# Minibinder variants against a MerR family regulator

The target is a MerR family DNA-binding transcriptional regulator from *Fulvimarina manganoxydans*, possibly a single domain of it.

Target sequence: MDVRGARKSGMLKIGEVAALLRTTPRTLLYYEEQGIIRPAKTSGGTRMFSDMDIRRFAVAYELAGLGVSIRAIRELTAVVETETSPQEAARKLSVMLDGLQDDIRARVKQLERISGDIAEAHRWLEEVGEGENAGVSDGLTIGEAEAATRPILSLIVHQPGAIEDMGKETNSRD

Starting binder sequence: MKKKRKELLKFLKEFAKNILEAEDEGEGDEDEVNAQFSFLAIVLFILIFFRDPDEEDEEEDELFELFLELWIRRRRR

The two are predicted to dock like this:
């Protein structure tokens, strides 16, 4: 049975789903733990993923990539599962989509701040280069150096794993 | 309601095919293609939760096949 036929029949094991979706079994188990997907289990305890499990995972994973929290995704999922009327489900989903829009707006503001930090760092680097060409008498004050490095340090803090090299810096005043 | 849903599904299928064609030709604005894919994902998330559990829908199945193809292609980058 090929992968497409196994998917339609609800016969895919976790490793096959992870390979199909270019993700990991750990991620799939996390989404099961959160209640977003609910694969069936055989009598031997093996998880068998249905086509619906795959659809729910893929769209939920994409929403998480847009910045929607896993909690919000779970709450949206739960609304339909506990729903008593289509009108009430639509109202709750509308409220949750409004919240999503607000979260995205907040993320855009954060990205705009990071862009501004990069622009400040770029200006500082240009000034350092011009000062070197113009001679040594135009050196930076301590306050100017600290202000110019803050945007670069902010970029480093926002990148997981980038902090490993920060321990080499020494504070000349302390 | 079911009639409007079927019309929506047909529209979304064509929308997904256009995204796929734009990626195959390599001529589309990458930011626009990304936004179109995100819109598709949001609408599909909503459709999953308003699905009639008693009704199989071949149009929805075909739409999700197109979505998964696009989704997998985008993860190759």
């Amino acid at each position: 049975m090929d992968v497409r036929g196994a998917r339609k029949s609800g016969m895919l094991k976790i490793g096959e789903v992870a390979a199909l979706l270019r993700t990991t079994p750990r991620t799939l188990l996390y989404y099961e733990e959160q209640g977003i997907i609910r694969p069936a289990k055989t009598s031997g305890g093996t998880r068998m993923f249905s086509d619906m499990d795959i659809r729910r995972f893929a769209v939920a994973y994409e929403l998480a990539g847009l910045g929607v929290s896993i909690r919000a995704i779970r709450e949206l999922t739960a609304v339909v599962e506990t729903e008593t009327s289509p009108q009430e489900a639509a109202r709750k989903l509308s409220v949750m989509l409004d919240g999503l829009q607000d979260d995205i707006r907040a993320r855009v503001k954060q990205l705009e701040r990071i862009s501004g930090d990069i622009a400040e760092a770029h200006r500082w680097l240009e000034e350092v280069g011009e000062g070197e060409n113009a001679g040594v008498s135009d050196g930076l004050t301590i306050g100017e150096a600290e202000a110019a490095t803050r945007p670069i340090l902010s970029l480093i803090v926002h990148q997981p794993g980038a902090i490993e090299d920060m321990g080499k810096e020494t504070n000349s005043r302390d | 309601m079911k009639k409007k849903r079927k019309e929506l599904l047909k529209f979304l299928k064509e929308f997904a095919k256009n995204i796929l064609e734009a990626e195959d030709e390599g001529e589309g604005d990458e930011d626009e293609v990304n936004a179109q894919f995100s819109f598709l994902a949001i609408v599909l998330f909503i459709l999953i939760f308003f699905r009639d559990p008693d009704e199989e829908d071949e149009e929805e199945d075909e739409l999700f096949e197109l979505f998964l193809e696009l989704w997998i292609r985008r993860r190759r980058r």

All structures here are predictions, and every statement about binding is inferred from them, not measured.

## 1. Position 71

The first variant has phenylalanine in place of Trp71, in the binder's third helix, and the modelled interaction gets much stronger. Tryptophan packs against the target's Leu21, Ala58 and Tyr61; phenylalanine keeps these partners and adds Glu62. Nearby, binder Ile72 comes to rest on target Arg22, and binder Arg75 gains a hydrogen bond to target Tyr61. The smaller ring may let this end of the helix settle more closely. This variant becomes the baseline.

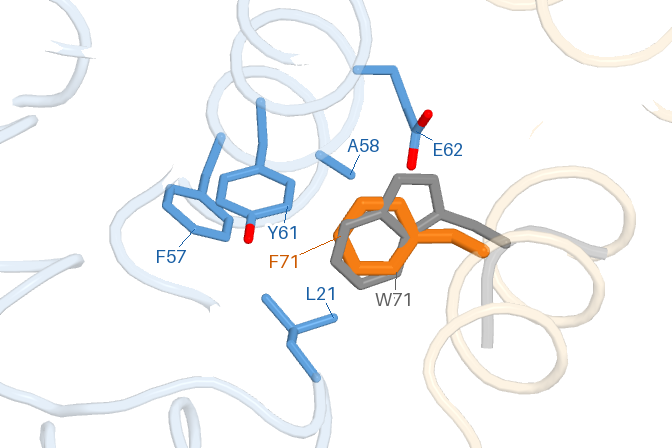
Phenylalanine (orange) in place of binder Trp71 (gray), with the target's Leu21, Phe57, Ala58, Tyr61 and Glu62 (blue). Each close-up shows one of several predicted models, with close polar atoms joined by dashes; some don't hold up in repeat predictions, and the text doesn't count them.

## 2. Positions 48 and 65

Leucine in place of Ile48, in the second helix, together with aspartate in place of Glu65, in the third, is predicted to be harmful. Leucine touches the same target residues as isoleucine: Met52, Arg55 and Arg56. Glutamate forms salt bridges with the target's Arg4 and Arg7, whereas aspartate, a carbon shorter, makes no lasting contact. Lost reach is a plausible cause, although the replacements are not tested separately. Neither is kept.

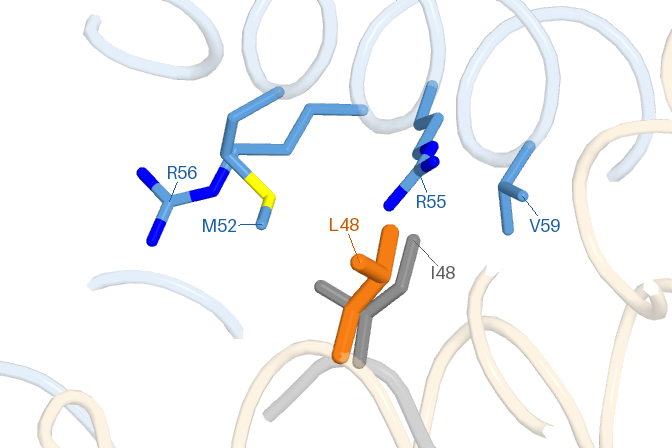
Leucine in place of binder Ile48, with the target's Met52, Arg55, Arg56 and Val59.

## 3. Position 65

With phenylalanine in place of Glu65, the modelled interaction gets weaker. The uncharged ring cannot form salt bridges with target Arg4 and Arg7, and it finds no stable packing to compensate. Relief from the nearby negative charge of target Asp51 is apparently not enough. Taken with the aspartate variant, this suggests that the position benefits from both charge and length. Glu65 stays.

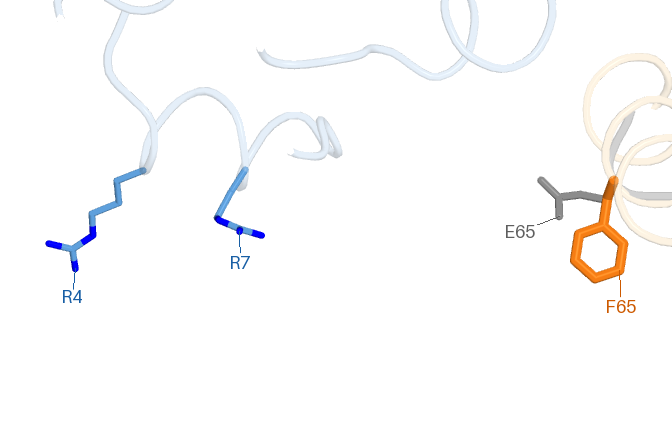
Phenylalanine in place of binder Glu65, with the target's Arg4 and Arg7.

## 4. Position 45

Isoleucine in place of Phe45, in the second helix, is predicted to be very harmful. The ring lies in a hydrophobic patch formed by the target's Val59, Leu63, Ile73 and Leu76, of which isoleucine reaches only Val59. Binder Ile42 also loses its hold on target Leu66. Being hydrophobic seems insufficient here, since the shorter, branched side chain cannot span the patch. The baseline is unchanged.

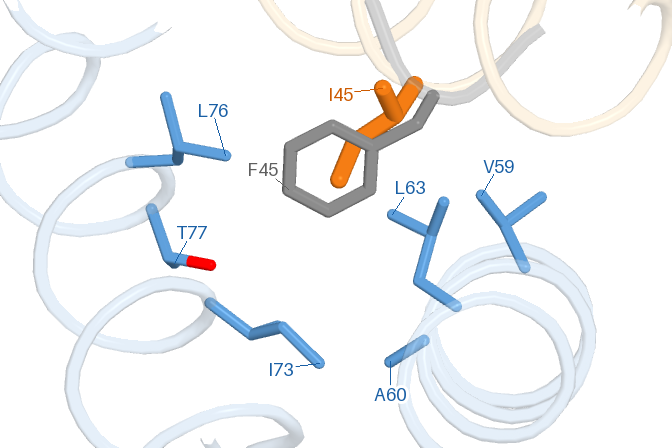
Isoleucine in place of binder Phe45, with the target's Val59, Ala60, Leu63, Ile73, Leu76 and Thr77.

## 5. Position 31

Glutamate in place of Asp31, early in the second helix, leaves the modelled interaction about the same. Neither side chain stays in contact with the target, so extra length with the same charge presumably has nothing to act on. The baseline keeps aspartate.

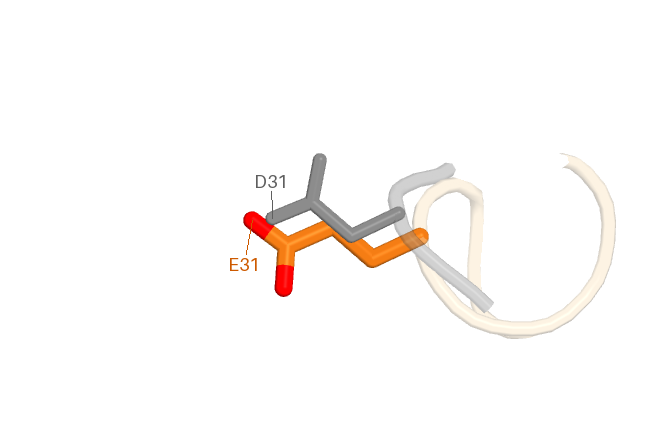
Glutamate in place of binder Asp31, with no target residue near enough to be drawn.

## 6. Position 49

When the binder has valine in place of Phe49, near the end of the second helix, the modelled interaction gets stronger. Phenylalanine lies against the target's Arg56 and Thr77, while valine meets the more hydrophobic Leu76 and Leu93. Its neighbors shift too: binder Phe45 gains target Leu93, and binder Phe50 gains target Pro86.

A compact side chain may let the helix seat better on this nonpolar surface. That appears to outweigh some costs, as binder Ile48 leaves target Arg55 and the positively charged binder Arg51 approaches it. Valine joins Phe71 in the baseline.

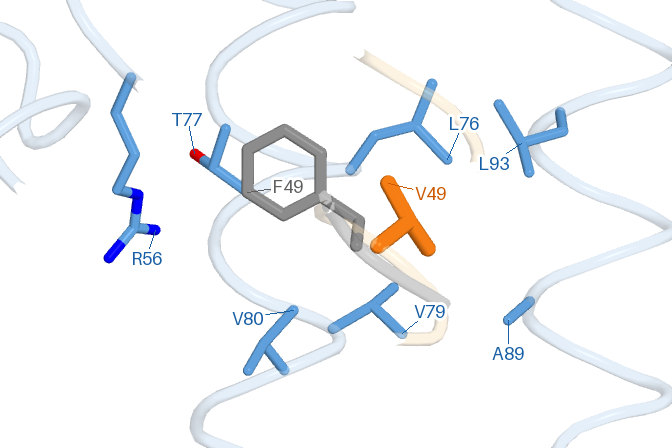
Valine in place of binder Phe49, with the target's Arg56, Leu76, Thr77, Val79, Val80, Ala89 and Leu93.

## 7. Position 42

Alanine in place of Ile42, in the second helix, makes the modelled interaction much weaker. Isoleucine packs against target Leu66, but alanine's methyl group only grazes target Leu63. A turn along the helix, binder Phe45 loses the target's Leu93 and Met96. Ile42 thus seems both to supply hydrophobic contact and to help position that ring, and it is retained.

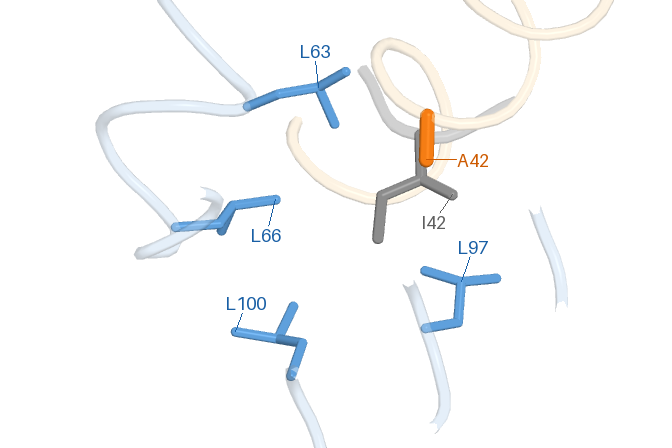
Alanine in place of binder Ile42, with the target's Leu63, Leu66, Leu97 and Leu100.

## 8. Position 49

The prediction for methionine in place of Val49 is that it is harmful. Methionine keeps valine's contacts with target Leu76 and Leu93 and even adds Val80, but binder Phe45 parts from target Leu93 and Met96. Like the original phenylalanine, the larger side chain may keep Phe45 from settling fully, so a local gain comes at a neighbor's expense. Valine remains.

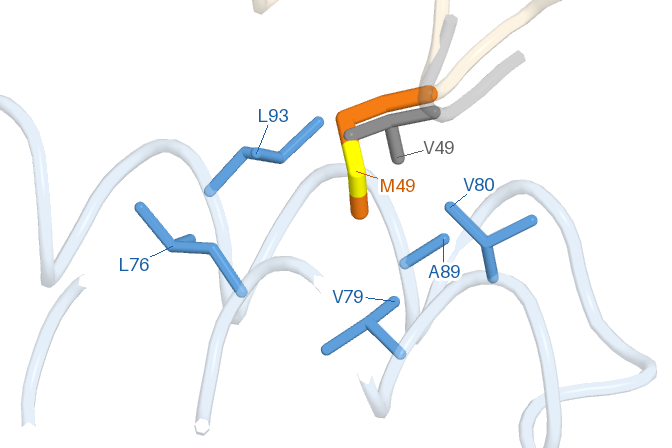
Methionine in place of binder Val49, with the target's Leu76, Val79, Val80, Ala89 and Leu93.

## 9. Position 64

This variant carries leucine in place of Phe64, in the third helix, and the modelled interaction gets far weaker. In the baseline the ring packs against target Arg55, a partner well suited to a flat aromatic face. With leucine, the binder can no longer be placed on the target with confidence, so there are no reliable new contacts to compare. The ring appears important, though the reason remains uncertain, and it stays.

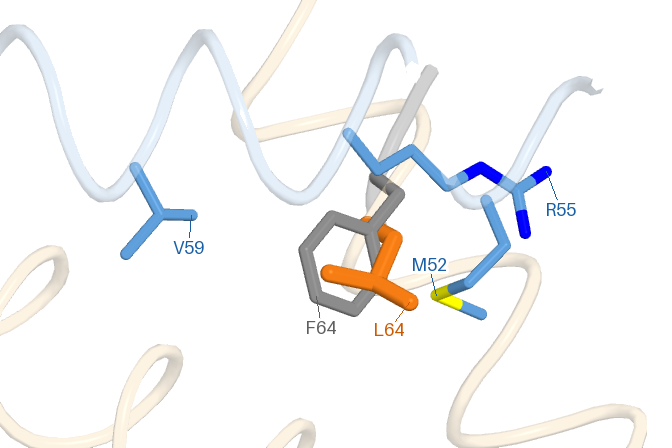
Leucine in place of binder Phe64, with the target's Met52, Arg55 and Val59.

## 10. Position 68

Methionine in place of Leu68, a turn further along, is predicted to be harmful. Leucine rests on target Ile54, whereas methionine moves to Ala58. Binder Glu65 also loses its salt bridge with target Arg7, although some like-charge encounters disappear as well. Branched leucine may hold this stretch in position better than flexible methionine does. The baseline stands.

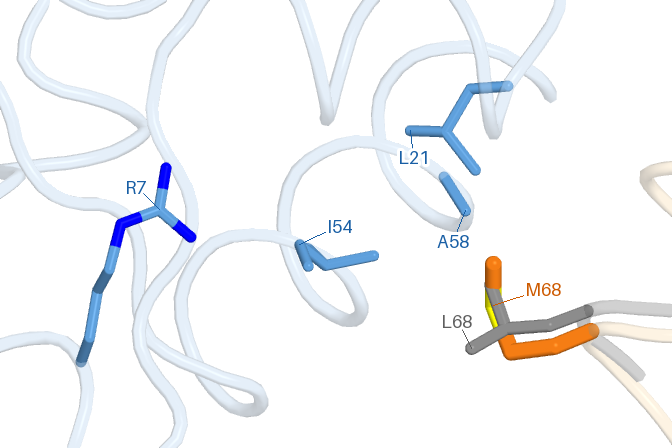
Methionine in place of binder Leu68, with the target's Arg7, Leu21, Ile54 and Ala58.

## 11. Position 67

With leucine in place of Phe67, also in the third helix, the modelled interaction weakens sharply. Phenylalanine covers the target's Ala58 and Val59, small nonpolar residues that leave room for a broad ring. Leucine may cover them too poorly, but the predicted complex is too uncertain for its contacts to confirm this. Phe67 is kept.

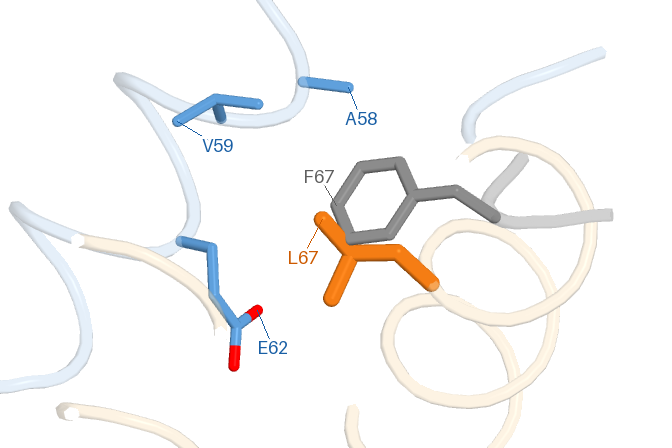
Leucine in place of binder Phe67, with the target's Ala58, Val59 and Glu62.

## 12. Positions 41 and 48

Threonine in place of Ala41 and leucine in place of Ile48, both in the second helix, are together predicted to be helpful. Threonine preserves alanine's contact with target Glu62 and extends to Leu63; its hydroxyl and methyl groups may suit this border between polar and nonpolar surface. Leucine packs against target Arg56 and Val59, just as isoleucine does in the baseline. Binder Glu65 also no longer sits close to target Asp51.

The added packing is at position 41, but no variant isolates either replacement, so the credit belongs to the pair. Both enter the baseline.

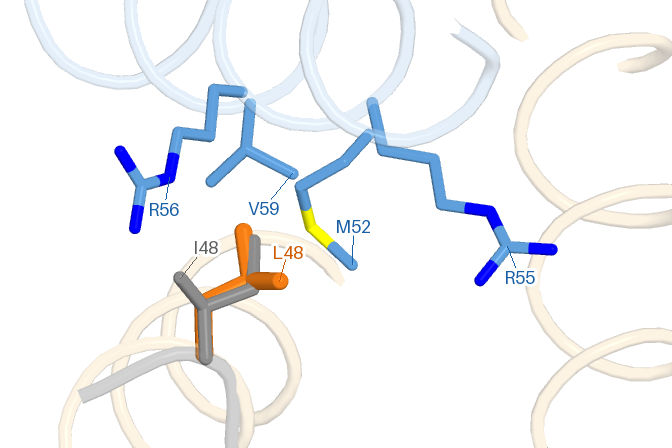
Leucine in place of binder Ile48, with the target's Met52, Arg55, Arg56 and Val59.

## 13. Positions 37 and 48

Combining leucine in place of Phe37 with proline in place of Leu48, again in the second helix, makes the modelled interaction much weaker. Position 37 loses its packing against target Glu62. Proline gives up target Arg56 and Val59 and merely brushes Val80; lacking a backbone amide hydrogen, it may also distort the helix.

Despite some new contacts elsewhere, the binder's Ile42, Phe45 and Phe50 lose the target's Leu66, Leu93 and Ala89, respectively. Either replacement could be responsible, and both are dropped.

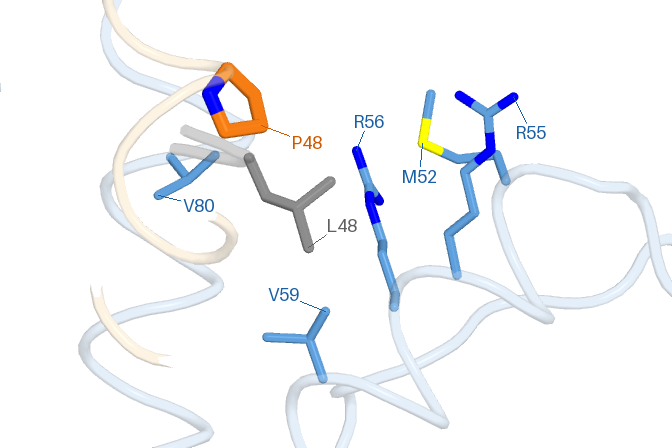
Proline in place of binder Leu48, with the target's Met52, Arg55, Arg56, Val59 and Val80.

## 14. Position 76

Alanine in place of Arg76, at the end of the third helix, is predicted to be harmless, with no clear gain. Alanine still touches Arg22, in a target loop, without bringing a positive charge beside it. However, the backbone hydrogen bond between binder Ile72 and that arginine disappears. These effects may cancel, or both may be minor. The baseline retains Arg76.

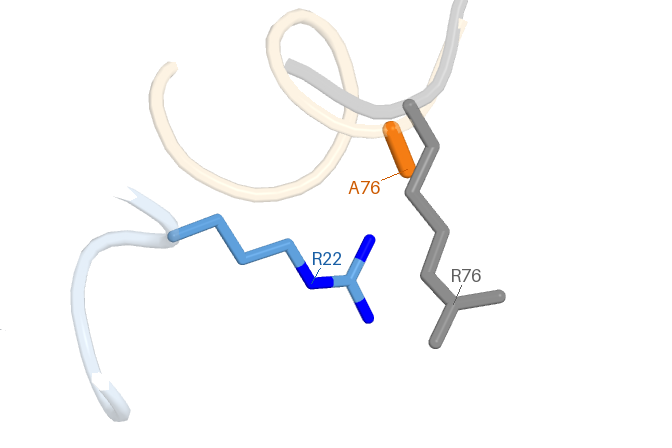
Alanine in place of binder Arg76, with the target's Arg22.

## 15. Position 45

For lysine in place of Phe45, the modelled interaction gets much weaker. Lysine lies along target Val59, Leu63 and Leu76 and forms a hydrogen bond with Thr77, but it misses Ile73, Leu93 and Met96. Binder Ile42 again comes away from target Leu66. Like isoleucine, lysine seems unable to match the ring's coverage, and its charge is probably costly in such nonpolar surroundings. Phenylalanine stays.

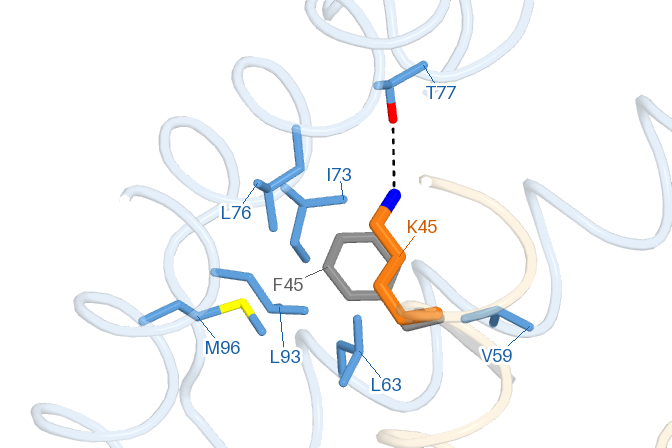
Lysine in place of binder Phe45, with the target's Val59, Leu63, Ile73, Leu76, Thr77, Leu93 and Met96.

## The final design and what the target favors

The best design is the baseline from variant 12, carrying Thr41, Leu48, Val49 and Phe71. Its interface is confidently predicted, and its modelled interaction is much stronger than that of the starting binder.

Final binder sequence: MKKKRKELLKFLKEFAKNILEAEDEGEGDEDEVNAQFSFLTIVLFILLVFRDPDEEDEEEDELFELFLELFIRRRRR

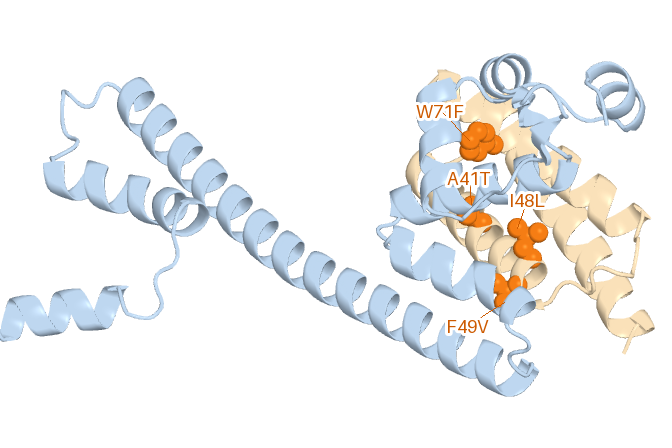
The whole final complex, with the target in pale blue, the binder in pale orange and the side chains that differ from the start as orange spheres.

On the binder's second helix, the predictions favor a broad aromatic ring at position 45, spanning the target's hydrophobic patch from Val59 to Met96. It appears to be supported by a substantial nonpolar residue at 42, against target Leu66, and by compact valine at 49. Threonine at 41 and leucine at 48 are favored as a pair.

On the third helix, they favor phenylalanine at 64 against target Arg55, at 67 over target Ala58 and Val59, and at 71 beside target Leu21 and Tyr61. Leucine suits position 68, against target Ile54, and glutamate at 65 offers the charge and length to reach arginines near the target's N-terminus. Positions 31 and 76 tolerate the replacements tried.

The predictions argue against swapping the rings at 45, 64 or 67 for smaller aliphatic groups, putting a charge at 45, trimming 42 to alanine, or placing larger side chains at 49 and 71. Proline within the second helix is also suspect, though it is tested only alongside another replacement.